# Fitting a minibinder to a cyanobacterial DUF5615 protein

The binder covers a target helix and the loop that follows it, a surface where hydrophobic side chains lie among glutamates. The target is a DUF5615 domain-containing protein from Cyanobacteriota, and the 82-residue minibinder meets it with its second and third helices.

Target sequence: MLRLLADENFNNQIVRGVLRRKPEVDIVRVQDVDLSETDDRVILEWAAQQGRVLLTHDVETMTRYAYERVQAGLKMPGVFEISRSVPVGLAIEDILLIVEGSFEGEWEGQVQYLPLR

Starting binder: MKEEKRKLMEEALKAAEEYLKKPNISEEVRRQGKYAIYALRMMIAKMDKYSDERFSVYYKQLEEKLDKFREVIKEDREKKAQ

This is the structural model for those sequences.
Amino acid sequence: MLRLLADENFNNQIVRGVLRRKPEVDIVRVQDVDLSETDDRVILEWAAQQGRVLLTHDVETMTRYAYERVQAGLKMPGVFEISRSVPVGLAIEDILLIVEGSFEGEWEGQVQYLPLR
Amino acid sequence: MKEEKRKLMEEALKAAEEYLKKPNISEEVRRQGKYAIYALRMMIAKMDKYSDERFSVYYKQLEEKLDKFREVIKEDREKKAQ
């Protein structure tokens, strides 16, 4: 099962909905690990150290820093980009599909956009 | 070897897709079937890019997901037989 980190500004309704459906999902929020208001590059480093795939709405800065880590040969367990326009229910379904259906380490060095379809 | 397992995965994918078309399957069967189908599609699509070591690790994880799907099918059938 994938381990997740939700970006500080990530929609908490999605996080709560995922946990309501499957309480066993290992997801933490940036604010829960005392990384609030921290540089995005530090958040990506922490995610790499923890082996967590990042959930974010930030398609510009976070994506660029994620690819910079890959180009530097650094670990990047994965980033899931979710548009704010995606309905909460669809985001929850797609996150659960990826958490349950993915192989460990499958997303290393990758940025995946949701929805899956 | 790899090609033999590809054929098995393609057959498993088709069988899982057909099973989910059945009426009166439980929601848990439907969920686990979706997860297994996702894993099968991902493996089939990407397996040529995996090292032999990576393929072996992922194939074992895939077998575990397929075993879970079969388990919930068995439970669903037993519940309906009561």
């Amino acid at each position: 099962m994938l381990r997740l980190l939700a970006d500080e500004n990530f929609n908490n309704q999605i996080v709560r909905g995922v946990l309501r459906r499957k309480p066993e999902v290992d997801i933490v929020r940036v604010q829960d690990v005392d990384l609030s208001e921290t540089d995005d590059r530090v958040i990506l480093e922490w995610a790499a150290q923890q082996g967590r795939v990042l959930l974010t709405h930030d398609v510009e800065t976070m994506t660029r820093y994620a690819y910079e880590r890959v180009q530097a040969g650094l670990k990047m367990p994965g980033v899931f980009e979710i548009s704010r326009s995606v309905p909460v229910g669809l985001a929850i379904e797609d996150i659960l599909l990826i958490v349950e259906g993915s192989f460990e380490g499958e997303w290393e060095g990758q940025v995946q956009y949701l929805p899956l379809r | 070897m790899k090609e033999e397992k590809r054929k098995l995965m393609e057959e498993a994918l088709k069988a899982a897709e057909e099973y989910l078309k059945k009426p009166n399957i439980s929601e848990e069967v439907r969920r686990q079937g979706k997860y297994a189908i996702y894993a099968l599609r991902m493996m089939i699509a990407k397996m040529d890019k995996y090292s032999d070591e990576r393929f072996s690790v992922y194939y074992k994880q895939l077998e575990e997901k397929l075993d879970k799907f079969r388990e919930v099918i068995k439970e669903d059938r037993e519940k309906k037989a009561q």

All structures and rankings here come from computation, and none from measurement. Each mutant is compared with the parent sequence, the best design so far. Mutations are always in the binder, and target residues are identified as such.

## 1. Tyr38Phe and Met42Arg

On binder helix 2, Tyr38 rests against target Leu97 and Gly101, while Met42 grazes target Glu106 and Trp107. What happens when both change?

The mutant ranks far better and becomes the parent sequence. Phe38 additionally reaches target Ile98 and Leu116, and Arg42 lies against target Trp107 while forming a salt bridge with Glu106. Better hydrophobic burial and charge pairing could both contribute.

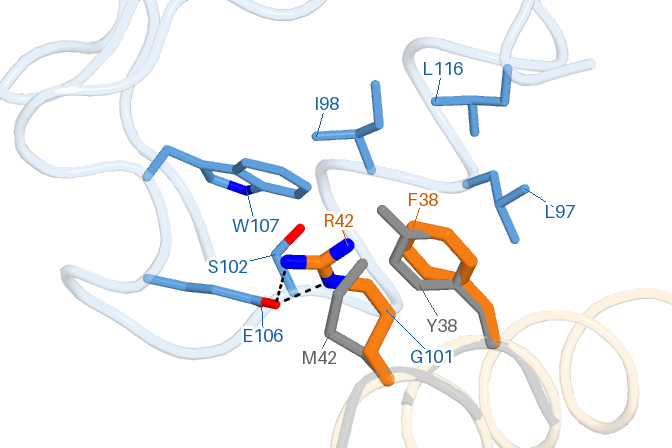
Tyr38Phe and Met42Arg, with old side chains gray, new ones orange, and target residues including Leu97, Glu106 and Leu116 blue. Dashes in these pictures mark polar contacts in a single prediction; a bond that most other predictions lack is treated as absent in the text.

## 2. Phe38Val

Phe38 contacts target Leu97, Ile98, Gly101 and Leu116. Can a smaller hydrophobic residue serve?

Valine ranks far worse. It loses target Ile98 and only brushes the others, although Arg42 gains a hydrogen bond to target Ser102. Valine is probably too short to fill this patch.

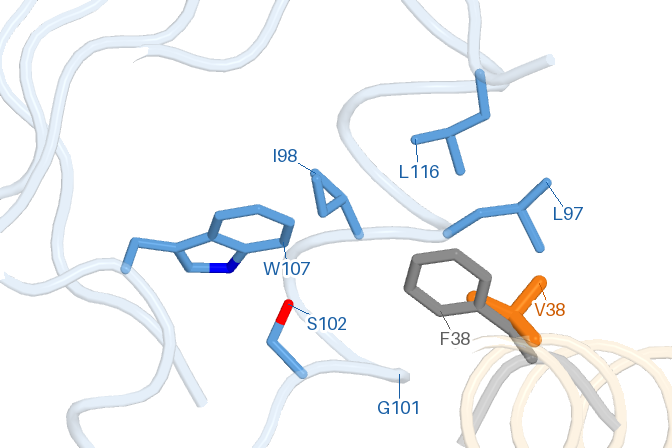
Phe38Val beside target Leu97, Ile98, Gly101 and Leu116.

## 3. Leu40Ala and Arg42Lys

Leu40, on helix 2, has no lasting target contact, while Arg42 engages target Glu106 and Trp107. How do alanine and lysine fare?

Together they are expected to hurt. The binder sits differently, Ala40 remains off the interface, and Lys42 hydrogen-bonds to target Gln110 in place of the old contacts. Positive charge alone may be insufficient, though Leu40Ala could also disturb the binder's own packing.

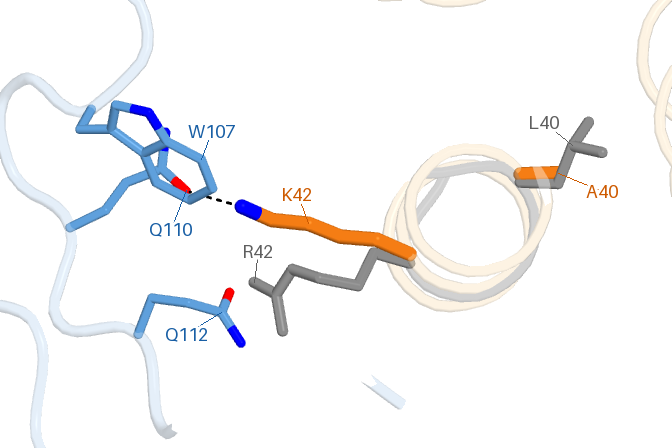
Arg42Lys and Leu40Ala with target Trp107, Gln110 and Gln112, the old binder overlaid on the new pose.

## 4. Tyr35Val

Tyr35, on helix 2, lies against target Leu97 and Glu100. What does trimming it do?

This mutant ranks better, and Val35 is carried forward. Valine keeps both contacts, while target Glu100 gains a salt bridge from binder Arg31 and a hydrogen bond from binder Gln32. Removing the ring may give these neighbors room to approach.

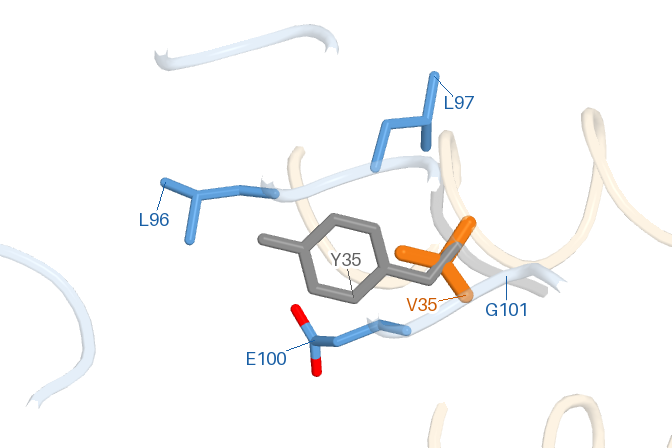
Tyr35Val opposite target Leu97 and Glu100.

## 5. Tyr58Asn and Lys65Ala

On helix 3, Tyr58 touches target Phe103 and Glu106. Lys65 touches target Gly101 and Phe103 and hydrogen-bonds to the backbone of Glu100 and Ser102. What if both shrink?

The pair ranks worse. Asn58 retains only target Phe103, and Ala65 makes no lasting contact. Binder Arg54 gains a bond to the target backbone, while Gln32 loses its hydrogen bond. Reduced coverage of the loop is a likely cause, but either mutation could be responsible.

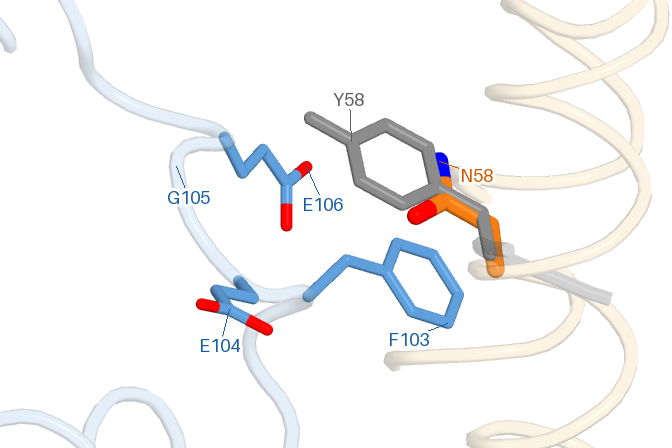
Tyr58Asn along the target loop from Phe103 to Glu106.

## 6. Arg31Tyr and Arg42Phe

Arg31, on helix 2, pairs with target Glu100 but sits near the target's positive Lys22. Arg42 engages target Glu106, Trp107 and the Gly101 backbone. How do aromatic replacements compare?

They rank far worse. Tyr31 contacts target Lys22 and hydrogen-bonds to Glu100 and the Leu96 backbone. Phe42 touches target Phe103, Glu106 and Trp107 but forms no polar bonds. That loss is a plausible cause, though neither mutation is isolated.

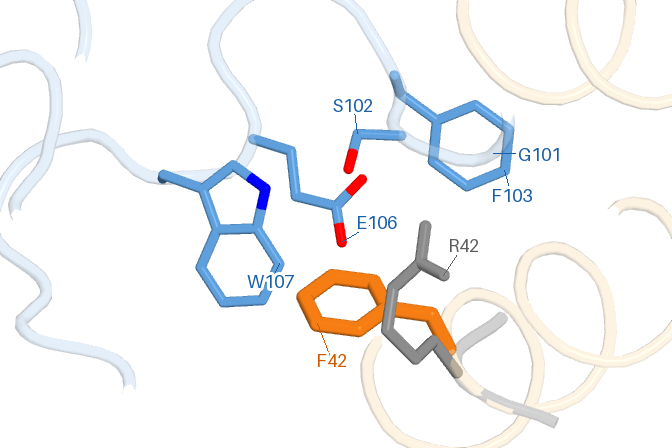
Arg42Phe among target Phe103, Glu106 and Trp107.

## 7. Tyr58Gly

Tyr58 leans on target Phe103 and Glu106. What follows from removing its side chain?

Glycine is expected to hurt greatly. Both contacts vanish, binder Leu62 leaves target Phe103, and binder Arg42 loses its backbone hydrogen bond. The ring probably supports the surrounding interface, and glycine may also loosen the helix.

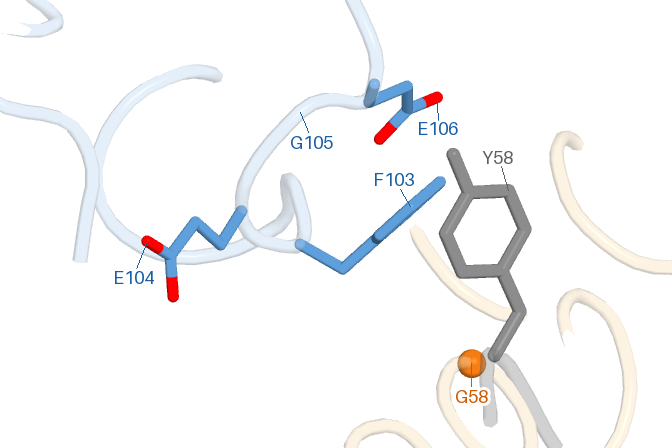
Tyr58Gly facing target Phe103 and Glu106.

## 8. Val35His and Met43Tyr

Val35 meets target Leu97 and Glu100, and Met43, further along helix 2, meets target Phe103. What do rings do here?

The mutant ranks far worse. His35 keeps its contacts and hydrogen-bonds to target Glu100, but binder Gln32 stops doing so. Tyr43 loses target Phe103, and binder Lys65 loses target Gly101. Either ring may fit its space poorly.

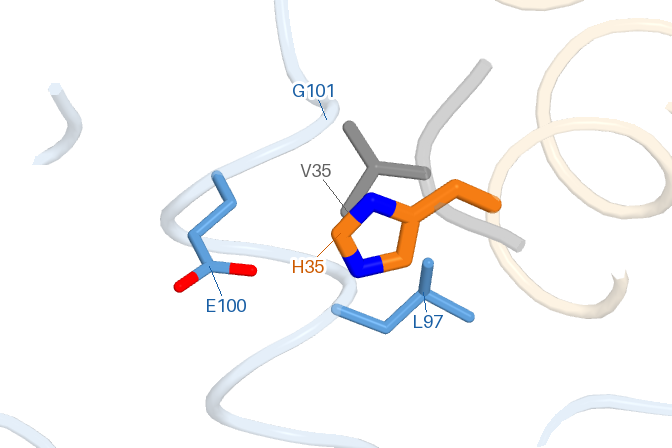
Val35His near target Leu97, Glu100 and Gly101.

## 9. Phe38Val and Ala39Tyr

Phe38 covers the patch around target Leu97, and Ala39 sits against target Phe103. Can the aromatic bulk move one position along?

This combination ranks far worse. No reliable binding arrangement is predicted, so contacts cannot explain it. Phe38Val is already costly alone, leaving the effect of Tyr39 uncertain.

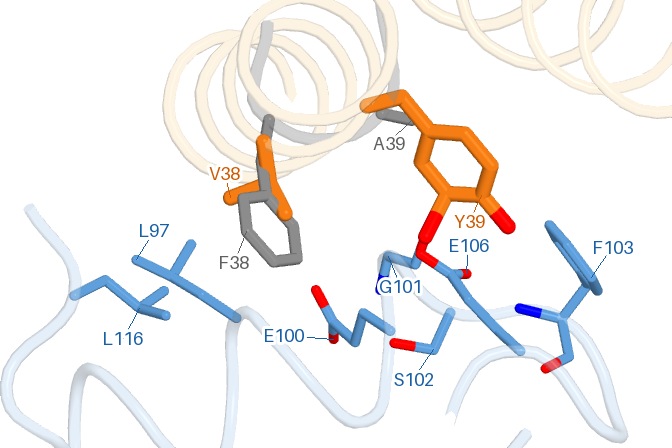
Phe38Val and Ala39Tyr with target Leu97, Phe103 and Leu116.

## 10. Gln61Glu

Gln61, on helix 3, touches target Phe103 and hydrogen-bonds to the Glu104 backbone. Does a negative charge matter?

The ranking is essentially unchanged, and the parent sequence keeps glutamine. Glu61 preserves both interactions, apparently tolerating the like charge of target Glu104.

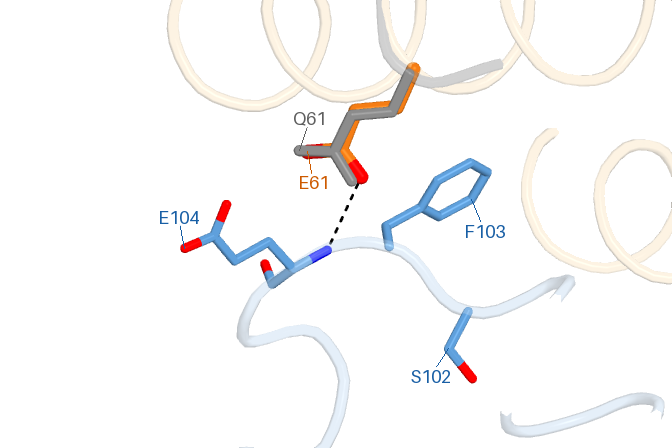
Gln61Glu beside target Phe103 and Glu104.

## 11. Tyr58Leu

Can leucine stand in for Tyr58 against target Phe103 and Glu106?

It ranks worse. Leu58 only skims target Phe103 and Glu104, suggesting that hydrophobicity does not make up for a ring's reach and flat face.

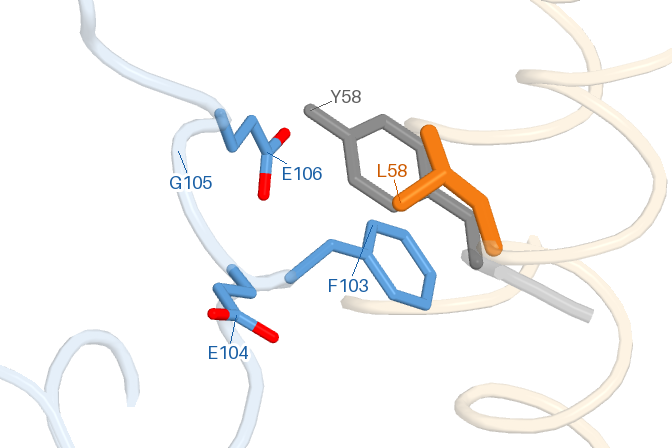
Tyr58Leu next to target Phe103, Glu104 and Glu106.

## 12. Val35Asn and Phe38His

Val35 contacts target Leu97 and Glu100, and Phe38 fills the adjoining hydrophobic patch. How do polar replacements fare?

They are expected to hurt substantially. Asn35 makes only glancing contact, and His38 loses target Ile98 and Gly101. Hydrogen bonds from binder Gln32, Lys46 and Lys65 also change. Polar groups probably suit this surface poorly, though each mutation's share is unknown.

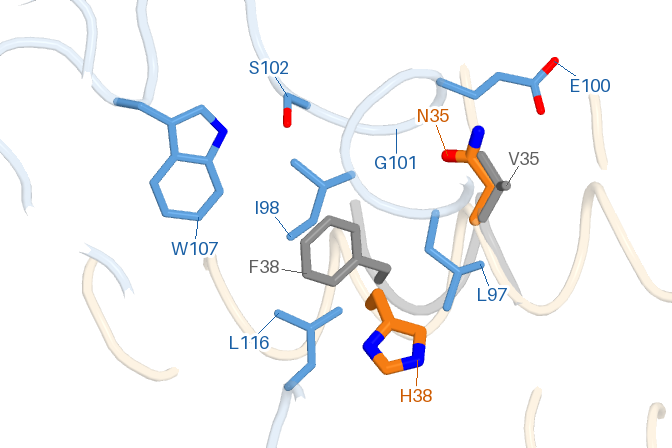
Phe38His and Val35Asn with target Leu97, Ile98, Glu100 and Leu116.

## 13. Lys65Ile

Lys65 bonds to the target backbone at Glu100 and Ser102 and touches Gly101 and Phe103. What happens without its amino group?

The mutant ranks about the same and is not kept. Ile65 touches only target Gly101. Lysine's hydrogen bonds may add little net benefit, perhaps because water can replace them.

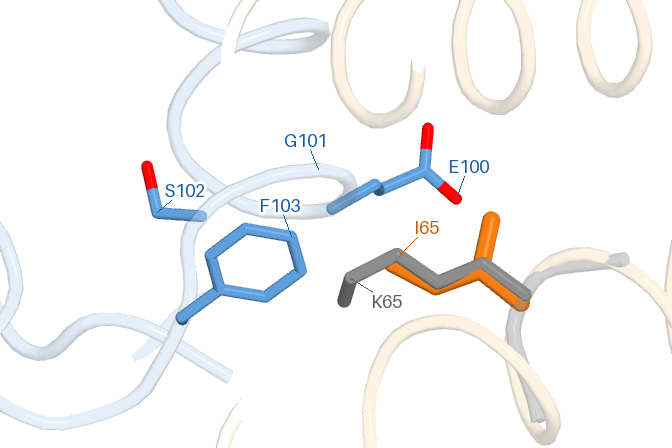
Lys65Ile alongside target Glu100 through Phe103.

## 14. Arg31Tyr and Val57Lys

Arg31 pairs with target Glu100 near Lys22, while Val57, on helix 3, has no lasting target contact. What does changing both bring?

The pair is expected to help, and both mutations enter the parent sequence. Tyr31 lies against target Lys22, Leu96, Leu97 and Glu100, hydrogen-bonding to Glu100 and the Leu96 backbone. Lys57 bonds to the backbone of target Glu104. Broader packing, relieved repulsion and the added bond may all contribute. Since Tyr31 also appears in mutant 6, Arg42Phe looks the likelier problem there.

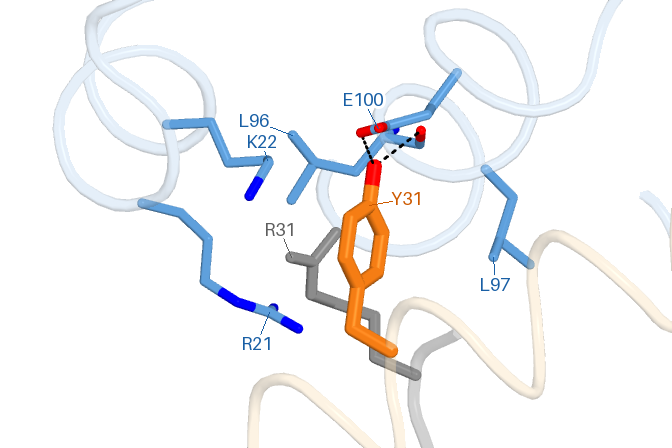
Arg31Tyr among target Lys22, Leu96, Leu97 and Glu100.

## 15. Ala39Glu

Ala39 nestles against target Phe103. How does a longer, charged residue compare?

Glutamate ranks far worse. It contacts target Gly101 and Phe103, and binder Lys46 and Lys57 gain salt bridges, but binder Tyr58, Gln61 and Leu62 each lose an interaction. Crowding a carboxylate against the target's ring is probably costly.

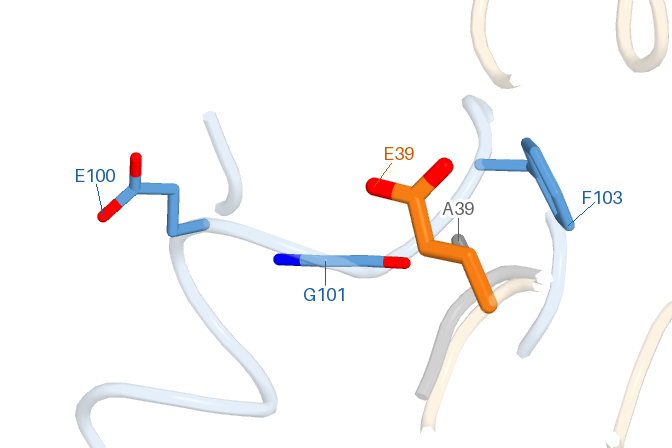
Ala39Glu near target Gly101 and Phe103.

## 16. Asp52Glu and Tyr58Trp

Asp52, on helix 3, lies off the interface, while Tyr58 contacts target Phe103 and Glu106. What if both grow?

The effect is roughly neutral, so the parent sequence stays. Glu52 remains clear of the target. Trp58 keeps both contacts and bonds to the backbone of target Glu104, which also pairs with binder Lys57. Another large aromatic appears acceptable here.

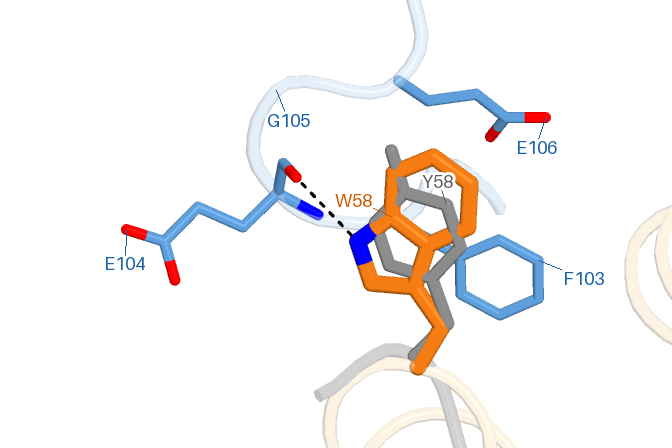
Tyr58Trp against target Phe103, Glu104 and Glu106.

## 17. Arg42Tyr

Arg42 pairs with target Glu106, bonds to the Gly101 backbone and rests on Trp107. Can tyrosine fill that role?

It ranks far worse. Tyr42 keeps only target Trp107, and new interactions of binder Lys57 and Tyr58 with target Glu104 do not compensate. As mutants 3 and 6 also suggest, this site seems to favor arginine's combination of charge, reach and hydrogen bonding.

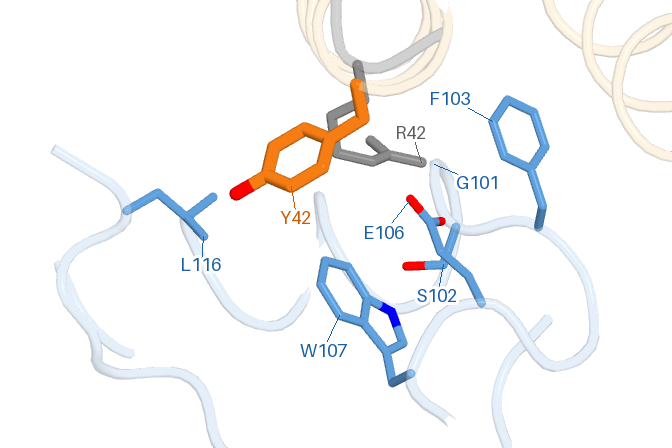
Arg42Tyr with target Gly101, Glu106 and Trp107.

## The resulting design

Mutant 14 is the best overall. It carries Arg31Tyr, Tyr35Val, Tyr38Phe, Met42Arg and Val57Lys, ranks far better than the start, and has a confidently predicted interface.

Final binder: MKEEKRKLMEEALKAAEEYLKKPNISEEVRYQGKVAIFALRRMIAKMDKYSDERFSKYYKQLEEKLDKFREVIKEDREKKAQ

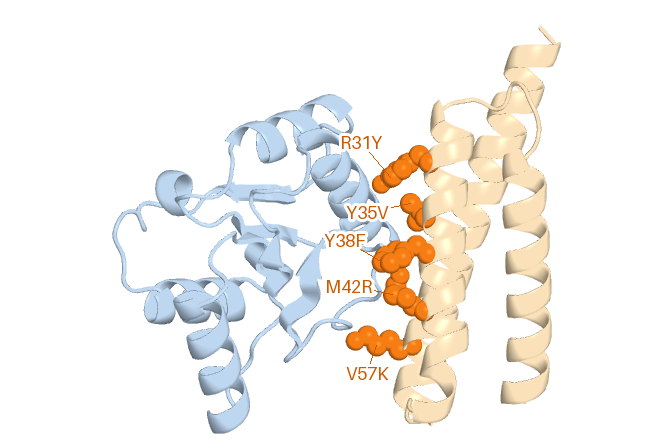
The final complex, with the target pale blue, the binder pale orange and side chains that differ from the start as orange spheres.

## What this target wants

On helix 2, the predictions favor phenylalanine at 38 to fill the patch formed by target Leu97, Ile98, Gly101 and Leu116, and arginine at 42 to engage target Glu106 and Trp107. Compact, nonpolar residues suit 35 and 39. On helix 3, they favor a large aromatic at 58, which joins binder Ala39, Met43 and Leu62 around target Phe103.

Binder Tyr31 and Lys57 are favored as a pair, while positions 61 and 65 tolerate some change. The predictions argue against shrinking 38 or 58, making 35 and 38 polar together, placing glutamate at 39, or exchanging Arg42 for an aromatic residue.